# Editing a minibinder against a DUF995 protein

The target is a DUF995 domain-containing protein from Alphaproteobacteria.

Target sequence: MKIMALAALLCAAAPALADETLGEEGFRSIAEGYTLYFERDGQFYGAEQYLKGNRSRWMDGSGTCQEGRWFEMNGALCFTYEGNPAAQCWQVIRRDGEIFVRSERDPDGLGELHMSGRDARPLNCPGPRIGV

Starting binder: QPLNKESKSIFVSIMLVLFALKDKTEEAEELLDEVLESKKDPEKFKKVAKKVYKYIKEKIPNPSKSTKKLLKSLEKWLKEN

Folding the sequences together gives this model.
């Protein structure tokens, strides 16, 4: 007779609305061995290839690449890049099955990057020694 | 055991300095790996930090301002820990 009302109460599953911050091992599990692609405001922002040893290679929208190393510190993932005297730290956020990254320089998240895809292809970075 | 606040500061400084040196010697690249592997073991980190101090003192004749600052911080930190 009126059992349908109970099913509606059981469907109040709001836990998917809470953001999850990924730590070092959670991030490594999605990144190592892959190239991650990032967008901002629906436009390609850059791609980052992740290698063993916490090595990374960042390619920006111009196709320029930078070598990097990353480490976890205080719940953020911090990156050192060629020519940058300071580490750049990011929160990695899982929101509704999607991955976003938020810079510590942008605590309001207005410039969050969205991971729009990933694959196992190395970046095609121009350079004097292209790993042939 | 996680690193305390002071040791974390030393860790970040080491990563920045070693990464800036990695193109000059293979030893800097190897030390980067060792530093990363030691992050979750304070006793191992202390040993690796001693190796970093020795490396910079012995192999980097004209250290940058940031590298000199690291040497001073490391020397103090190693004496106290």
């Amino acid at each position: 007779m009126k059992i349908m009302a109970l099913a509606a109460l059981l469907c109040a599953a709001a836990p998917a609305l809470a953001d999850e911050t990924l730590g070092e091992e959670g991030f490594r599990s999605i990144a190592e061995g892959y190239t991650l692609y990032f967008e901002r405001d629906g436009q390609f922002y850059g791609a980052e290839q992740y290698l063993k040893g916490n090595r990374s290679r960042w390619m920006d929208g111009s196709g320029t690449c930078q070598e990097g190393r990353w480490f976890e510190m205080n719940g953020a993932l911090c990156f050192t890049y060629e020519g940058n005297p300071a580490a750049q730290c990011w929160q990695v956020i899982r929101r509704d099955g999607e991955i976003f990254v938020r810079s510590e320089r942008d605590p309001d998240g207005l410039g969050e990057l969205h991971m729009s895809g990933r694959d196992a292809r190395p970046l095609n970075c121009p350079g004097p020694r292209i790993g042939v | 055991q996680p690193l305390n606040k002071e040791s974390k500061s030393i860790f970040v400084s080491i990563m920045l300095v070693l990464f800036a040196l990695k193109d000059k010697t293979e030893e800097a690249e190897e030390l980067l790996d060792e530093v990363l592997e030691s992050k979750k073991d304070p006793e191992k980190f202390k040993k690796v930090a001693k190796k970093v101090y020795k490396y910079i003192k012995e192999k980097i004749p004209n250290p940058s301002k940031s590298t000199k600052k690291l040497l001073k911080s490391l020397e103090k930190w190693l004496k106290e820990n």

All structures, and all verdicts on whether an edit helps binding, are computed rather than measured.

## Lys8Tyr/Phe19Gln/Lys40Tyr

Binder Lys8 touches target Met73 and hydrogen-bonds to Asn74, Phe19 covers target Glu67–Arg69 and Thr80–Glu82, and Lys40 grazes target Glu24 and Glu25. What happens with two tyrosines and a glutamine?

The modelled interaction gets much weaker. Each new residue finds a hydrogen bond, but the one to Asn74 disappears, as does binder Lys22's salt bridge with target Glu82. These losses may outweigh the gains.

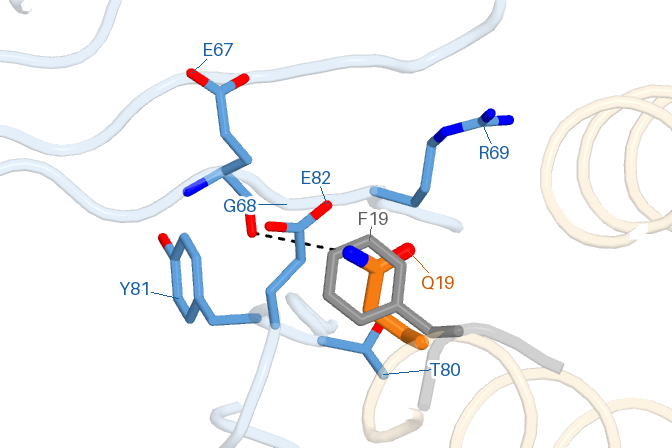
Phe19Gln beside target Glu67–Arg69 and Thr80–Glu82, with the old side chain gray, the new one orange and target residues blue. Only one of the repeated predictions is pictured each time, with dashes for its possible hydrogen bonds; the text counts only contacts that most of the models share.

## Phe19Arg/Leu36Asn/Lys39Phe

Besides Phe19, this candidate replaces binder Leu36, which skims the target around Asn54 and Phe71, and Lys39, which forms salt bridges with target Glu24 and Glu72. How does this reshuffling of charge fare?

It is computed to be very unfavorable, and no reliable binding arrangement emerges. Phenylalanine cannot form Lys39's salt bridges, and Arg19 might repel target Arg69.

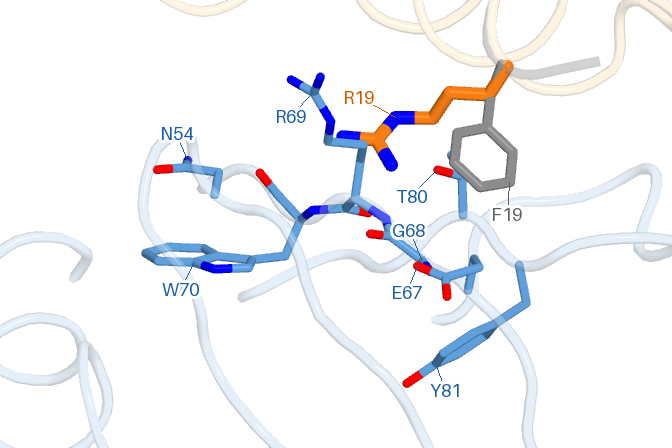
Phe19Arg, laid onto the earlier design's pose, near target Arg69, Thr80 and Tyr81.

## Ala20Ser

Binder Ala20, in the first helix, has no lasting contact with the target. Does adding a hydroxyl matter?

The modelled interaction weakens sharply. Ser20 finds no partner either, and Lys22 loses its salt bridge to target Glu82, so the effect may travel through the adjoining binder loop.

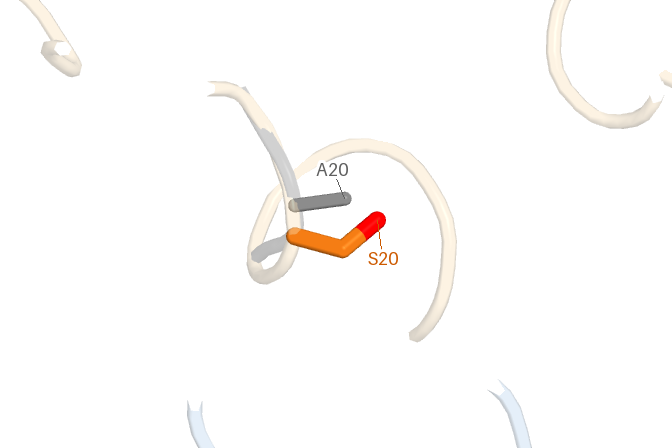
Ala20Ser, with no target residue close enough to be drawn.

## Leu16Ala

Binder Leu16 rests against target Thr80, Ala86 and Ala87. What does shortening it do?

The edit is computed to be highly unfavorable, leaving the binder's placement uncertain. In this design, the leucine's nonpolar bulk probably helps seat the first helix.

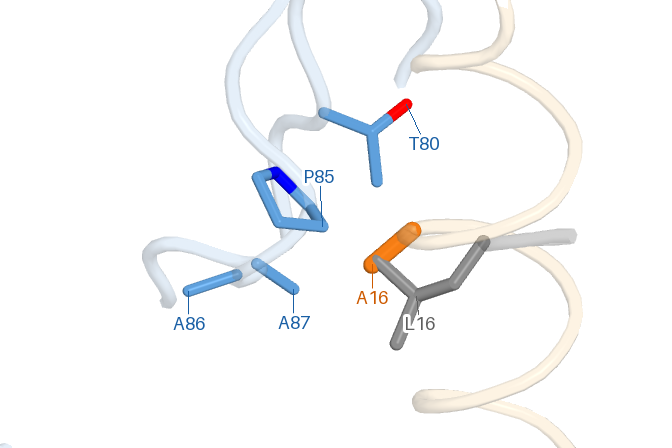
Leu16Ala beside target Thr80 and Pro85–Ala87.

## Phe19Met/Asp33Gly/Lys39Leu

Along with Phe19 and Lys39, this candidate changes binder Asp33, a salt-bridge partner of target Arg69. How do uncharged residues compare?

The modelled interaction is far weaker. Met19 keeps much of the ring's footprint and Leu39 meets target Phe71, but the salt bridges from positions 33 and 39 are gone. The new packing apparently cannot replace them, and glycine may also loosen the second helix.

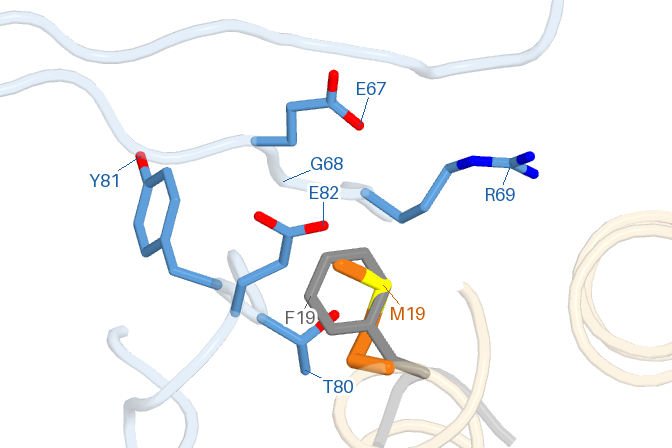
Phe19Met beside target Glu67–Arg69 and Thr80–Glu82.

## Lys22Pro

Lys22, in the binder's loop, pairs with target Glu82. What does a rigid proline do here?

It is computed to be strongly unfavorable. Pro22 makes no stable contact, and either the missing charge or the constrained backbone could be responsible.

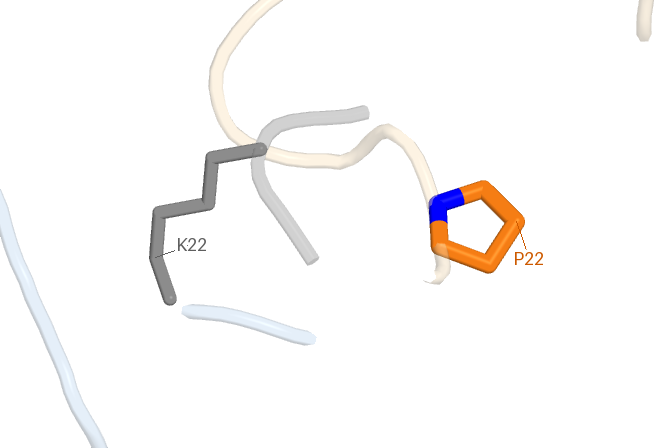
Lys22Pro, with the old binder laid onto the new pose and no target residue close enough to be drawn.

## Phe19Gly/Ala20Gly/Lys40Asn

Binder Phe19 has its broad footprint, Ala20 has no regular partner, and Lys40 only brushes target Glu24 and Glu25. What follows from two glycines and an asparagine?

The modelled interaction gets stronger, and this candidate becomes the current lead. Gly19 keeps only faint contact and Asn40 has no steady partner, but Gly20 forms a backbone-to-backbone hydrogen bond with target Gly83. Binder Lys24 takes over the Glu82 salt bridge from Lys22, which now lies against Gly83, while Leu16 leaves target Thr80. The glycines may let the backbone settle closer, though no edit can be credited alone.

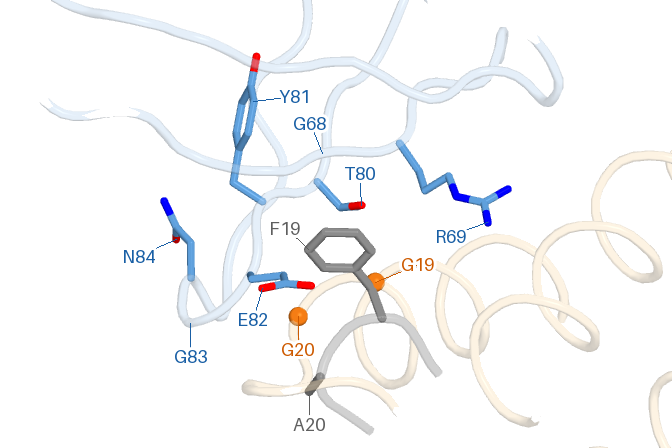
Phe19Gly and Ala20Gly beside target Gly68, Arg69 and Thr80–Asn84.

## Lys24Arg/Glu29Asp/Leu32Trp

In the current lead, binder Lys24 pairs with target Glu82, while Glu29 forms a salt bridge with target Arg69 and Leu32 leans on it. What if the charges stay but the shapes change?

The modelled interaction weakens. Asp29 keeps its salt bridge and Trp32 spreads onto target Asn54 and Trp70. Arg24 still touches Glu82 but loses the salt bridge and sits near the positive Arg69, a plausible cost.

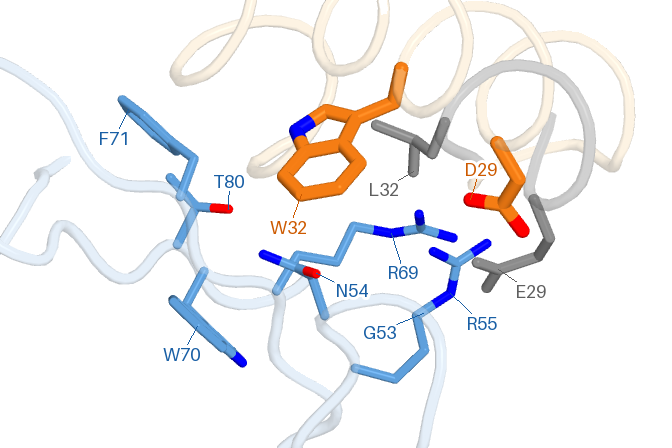
Leu32Trp and Glu29Asp near target Asn54, Arg69 and Trp70.

## Lys22Glu/Leu32Ala/Asp33Ala

Binder Lys22 touches target Gly83, while Leu32 and Asp33 engage target Arg69. How do a charge reversal and two alanines fare?

They are computed to be very unfavorable. Glu22 gains a backbone hydrogen bond with target Arg129, but Ala33 cannot pair with Arg69, and Lys24 lets go of Glu82. Losing those charge pairs is a likely cause.

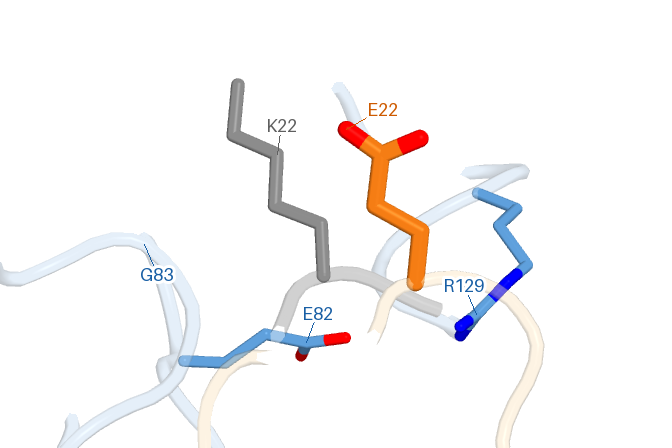
Lys22Glu near target Glu82, Gly83 and Arg129.

## Lys24Arg/Glu29Ile/Leu36Val

Binder Lys24 and Glu29 pair with target Glu82 and Arg69, respectively, and Leu36 touches target Asn54. What do arginine and two branched, nonpolar residues bring?

A much weaker modelled interaction results. Val36 keeps Asn54 and the loop gains backbone hydrogen bonds, but both salt bridges vanish, and binder Lys8 and Phe11 leave target Met73. The extra hydrogen bonds seem insufficient compensation.

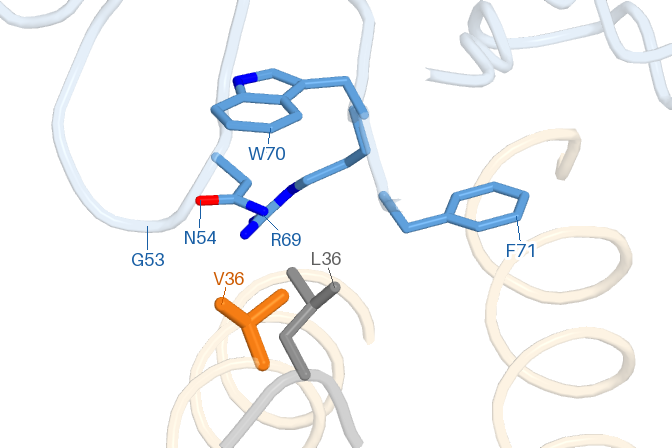
Leu36Val near target Gly53, Asn54 and Arg69–Phe71.

## Met15Leu/Leu21Ala/Leu32Arg

Binder Met15 lies against target Phe71, Leu21 grazes Glu82 and Gly83, and Leu32 meets Arg69. What happens when all three change?

The combination is computed to be highly unfavorable and yields no trustworthy complex. Arg32 would put a positive charge beside target Arg69, though the other edits may contribute.

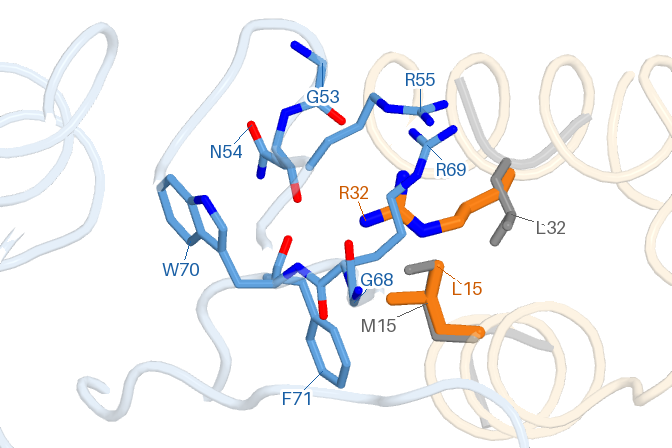
Met15Leu and Leu32Arg, laid onto the earlier design's pose, near target Asn54, Arg69 and Phe71.

## Lys24Asp

Binder Lys24 forms a salt bridge with target Glu82. What does reversing its charge do?

The modelled interaction gets far weaker. Asp24 has no steady contact, consistent with losing an attraction and perhaps adding repulsion from Glu82.

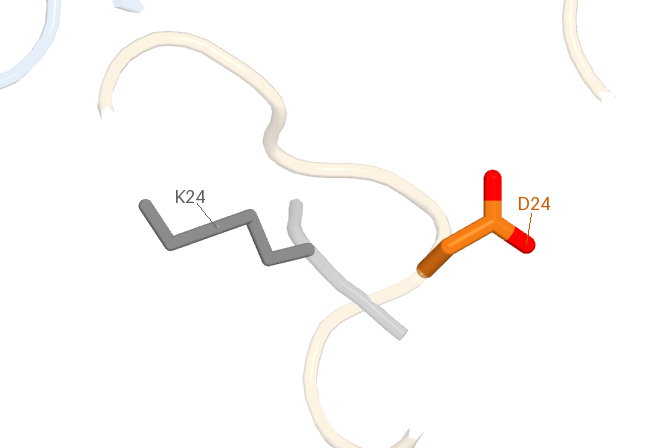
Lys24Asp, with the old binder laid onto the new pose and no target residue close enough to be drawn.

## Gly19Gln

Binder Gly19 only skims target Thr80–Glu82. Does a longer side chain make a difference?

The modelled interaction is essentially unchanged, and the current lead stays. Gln19 hydrogen-bonds to target Glu67's backbone and covers Gly68, Arg69, Thr80 and Tyr81, but Gly20 loses its bond to Gly83. Gains and losses seem to cancel.

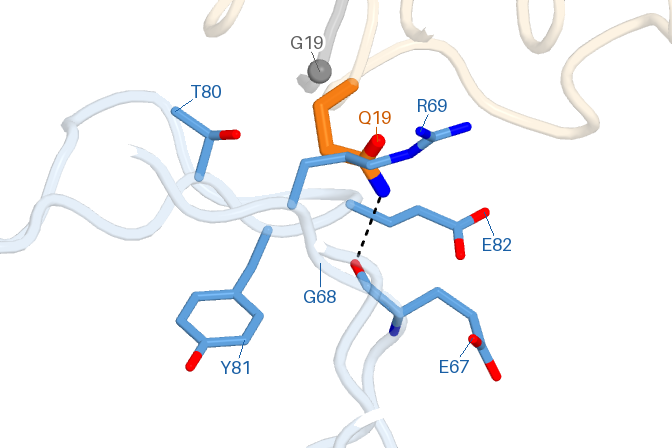
Gly19Gln beside target Glu67–Arg69 and Thr80–Glu82.

## Leu21Thr/Lys24Asn/Lys39Asn

Binder Leu21 brushes target Glu82 and Gly83, Lys24 pairs with Glu82, and Lys39 pairs with Glu24 and Glu72. How do neutral polar residues compare?

They are computed to be strongly unfavorable. Thr21 and Asn24 lack stable partners, and Asn39 keeps only a hydrogen bond to target Glu72's backbone. The lysines' charges are probably missed.

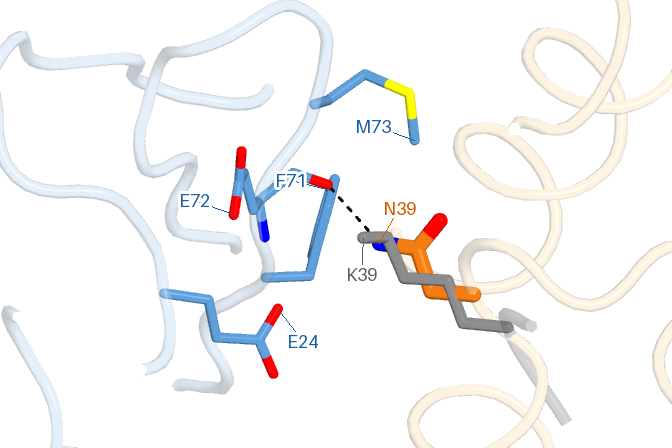
Lys39Asn near target Glu24 and Phe71–Met73.

## Leu16Ala

In the current lead, binder Leu16 touches target Ala86 and Ala87. What does alanine do in this setting?

The modelled interaction strengthens, making this the current lead. Ala16 keeps Ala86, and binder Lys39 gains contact with target Met73. The same edit was costly in the starting design, where leucine also reached Thr80. With that contact already gone, a smaller residue may fit better, though the contacts do not fully explain the gain.

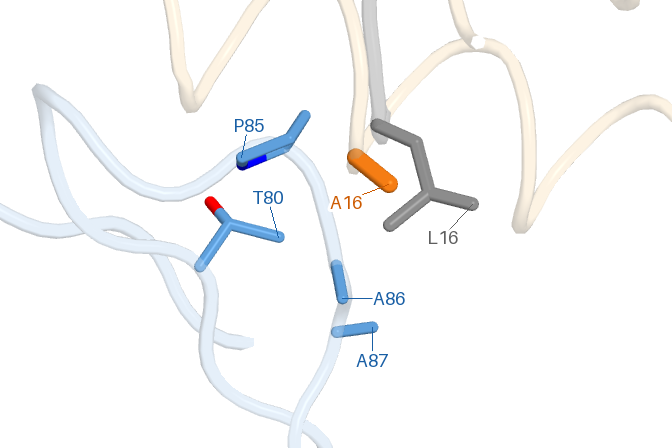
Leu16Ala beside target Thr80 and Pro85–Ala87.

## Phe11Leu/Lys24Ile/Lys39Ser

Binder Phe11 sits against target Phe71 and Met73, while Lys24 and Lys39 hold their target glutamates. What follows from replacing the ring and both charges?

The edits are computed to be very unfavorable, with no dependable placement for the binder. Lost salt bridges are a likely reason, possibly compounded by reduced packing at position 11.

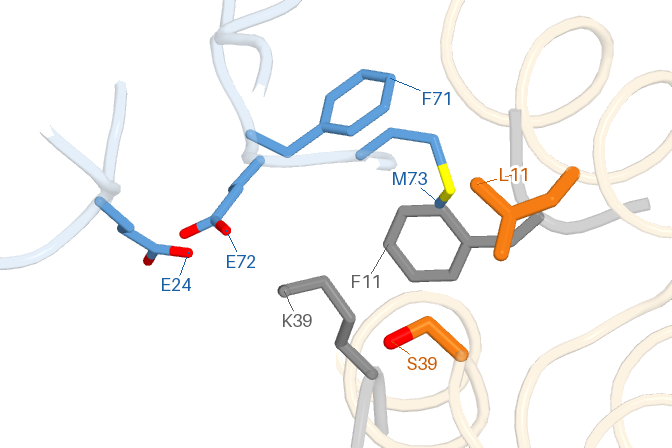
Lys39Ser and Phe11Leu near target Glu24 and Phe71–Met73.

## Lys24Gly

Binder Lys24 still pairs with target Glu82. What happens with no side chain here?

The modelled interaction gets weaker, and Gly24 makes no lasting contact. The drop is milder than with aspartate in the previous lead, which would fit losing an attraction without adding a repulsion.

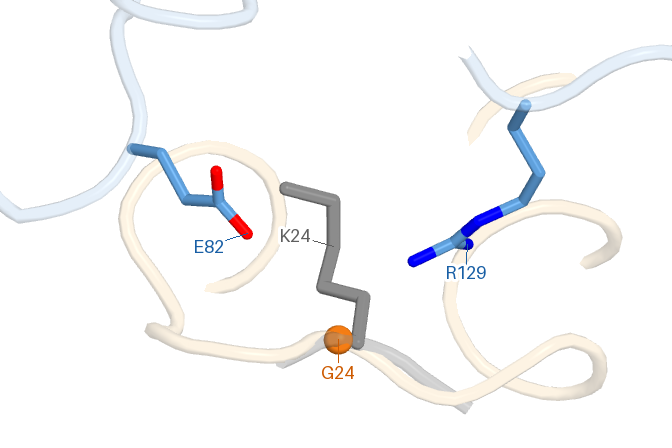
Lys24Gly near target Glu82 and Arg129.

## The final design

The best design overall carries Leu16Ala/Phe19Gly/Ala20Gly/Lys40Asn. Its modelled interaction is much stronger than the starting binder's, and its interface is predicted with confidence.

Final binder: QPLNKESKSIFVSIMAVLGGLKDKTEEAEELLDEVLESKNDPEKFKKVAKKVYKYIKEKIPNPSKSTKKLLKSLEKWLKEN

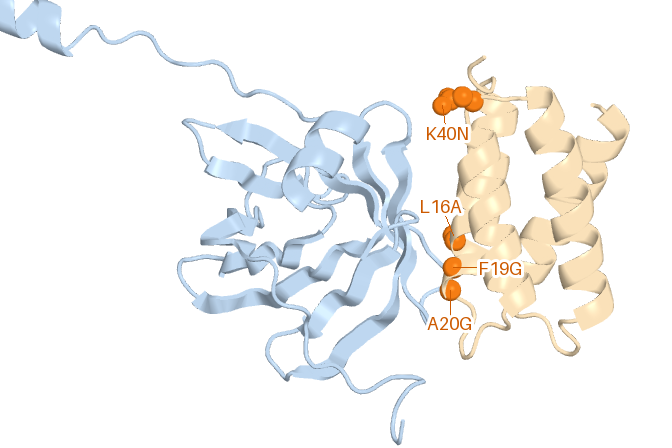
The final complex, with the target pale blue, the binder pale orange and side chains that differ from the start as orange spheres.

## What the predictions favor

The predictions favor charges that complement the target: binder Lys24 for Glu82, Lys39 for Glu24 and Glu72, and acidic residues at 29 and 33 for Arg69. Among these, only position 24 was edited alone, so its evidence is the most direct.

The best model also keeps nonpolar binder Phe11, Val12 and Met15 on the target's Phe71/Met73 patch, with Lys8 hydrogen-bonding to Asn74. Binder Leu32 and Leu36 rest against target Arg69 and Asn54.

Near target Gly83 and Ala86, small residues are favored: glycine at binder position 20 and, once the Phe19Gly/Ala20Gly/Lys40Asn edits are present, alanine at 16. Position 19 accepts glycine or glutamine in the design where they were compared.

The predictions argue against removing or reversing the paired charges, placing positive residues near target Arg69, and putting serine at binder position 20 or proline at 22, both tried in the starting design. Extra packing or hydrogen bonds are not computed to help when the binder is left with fewer salt bridges.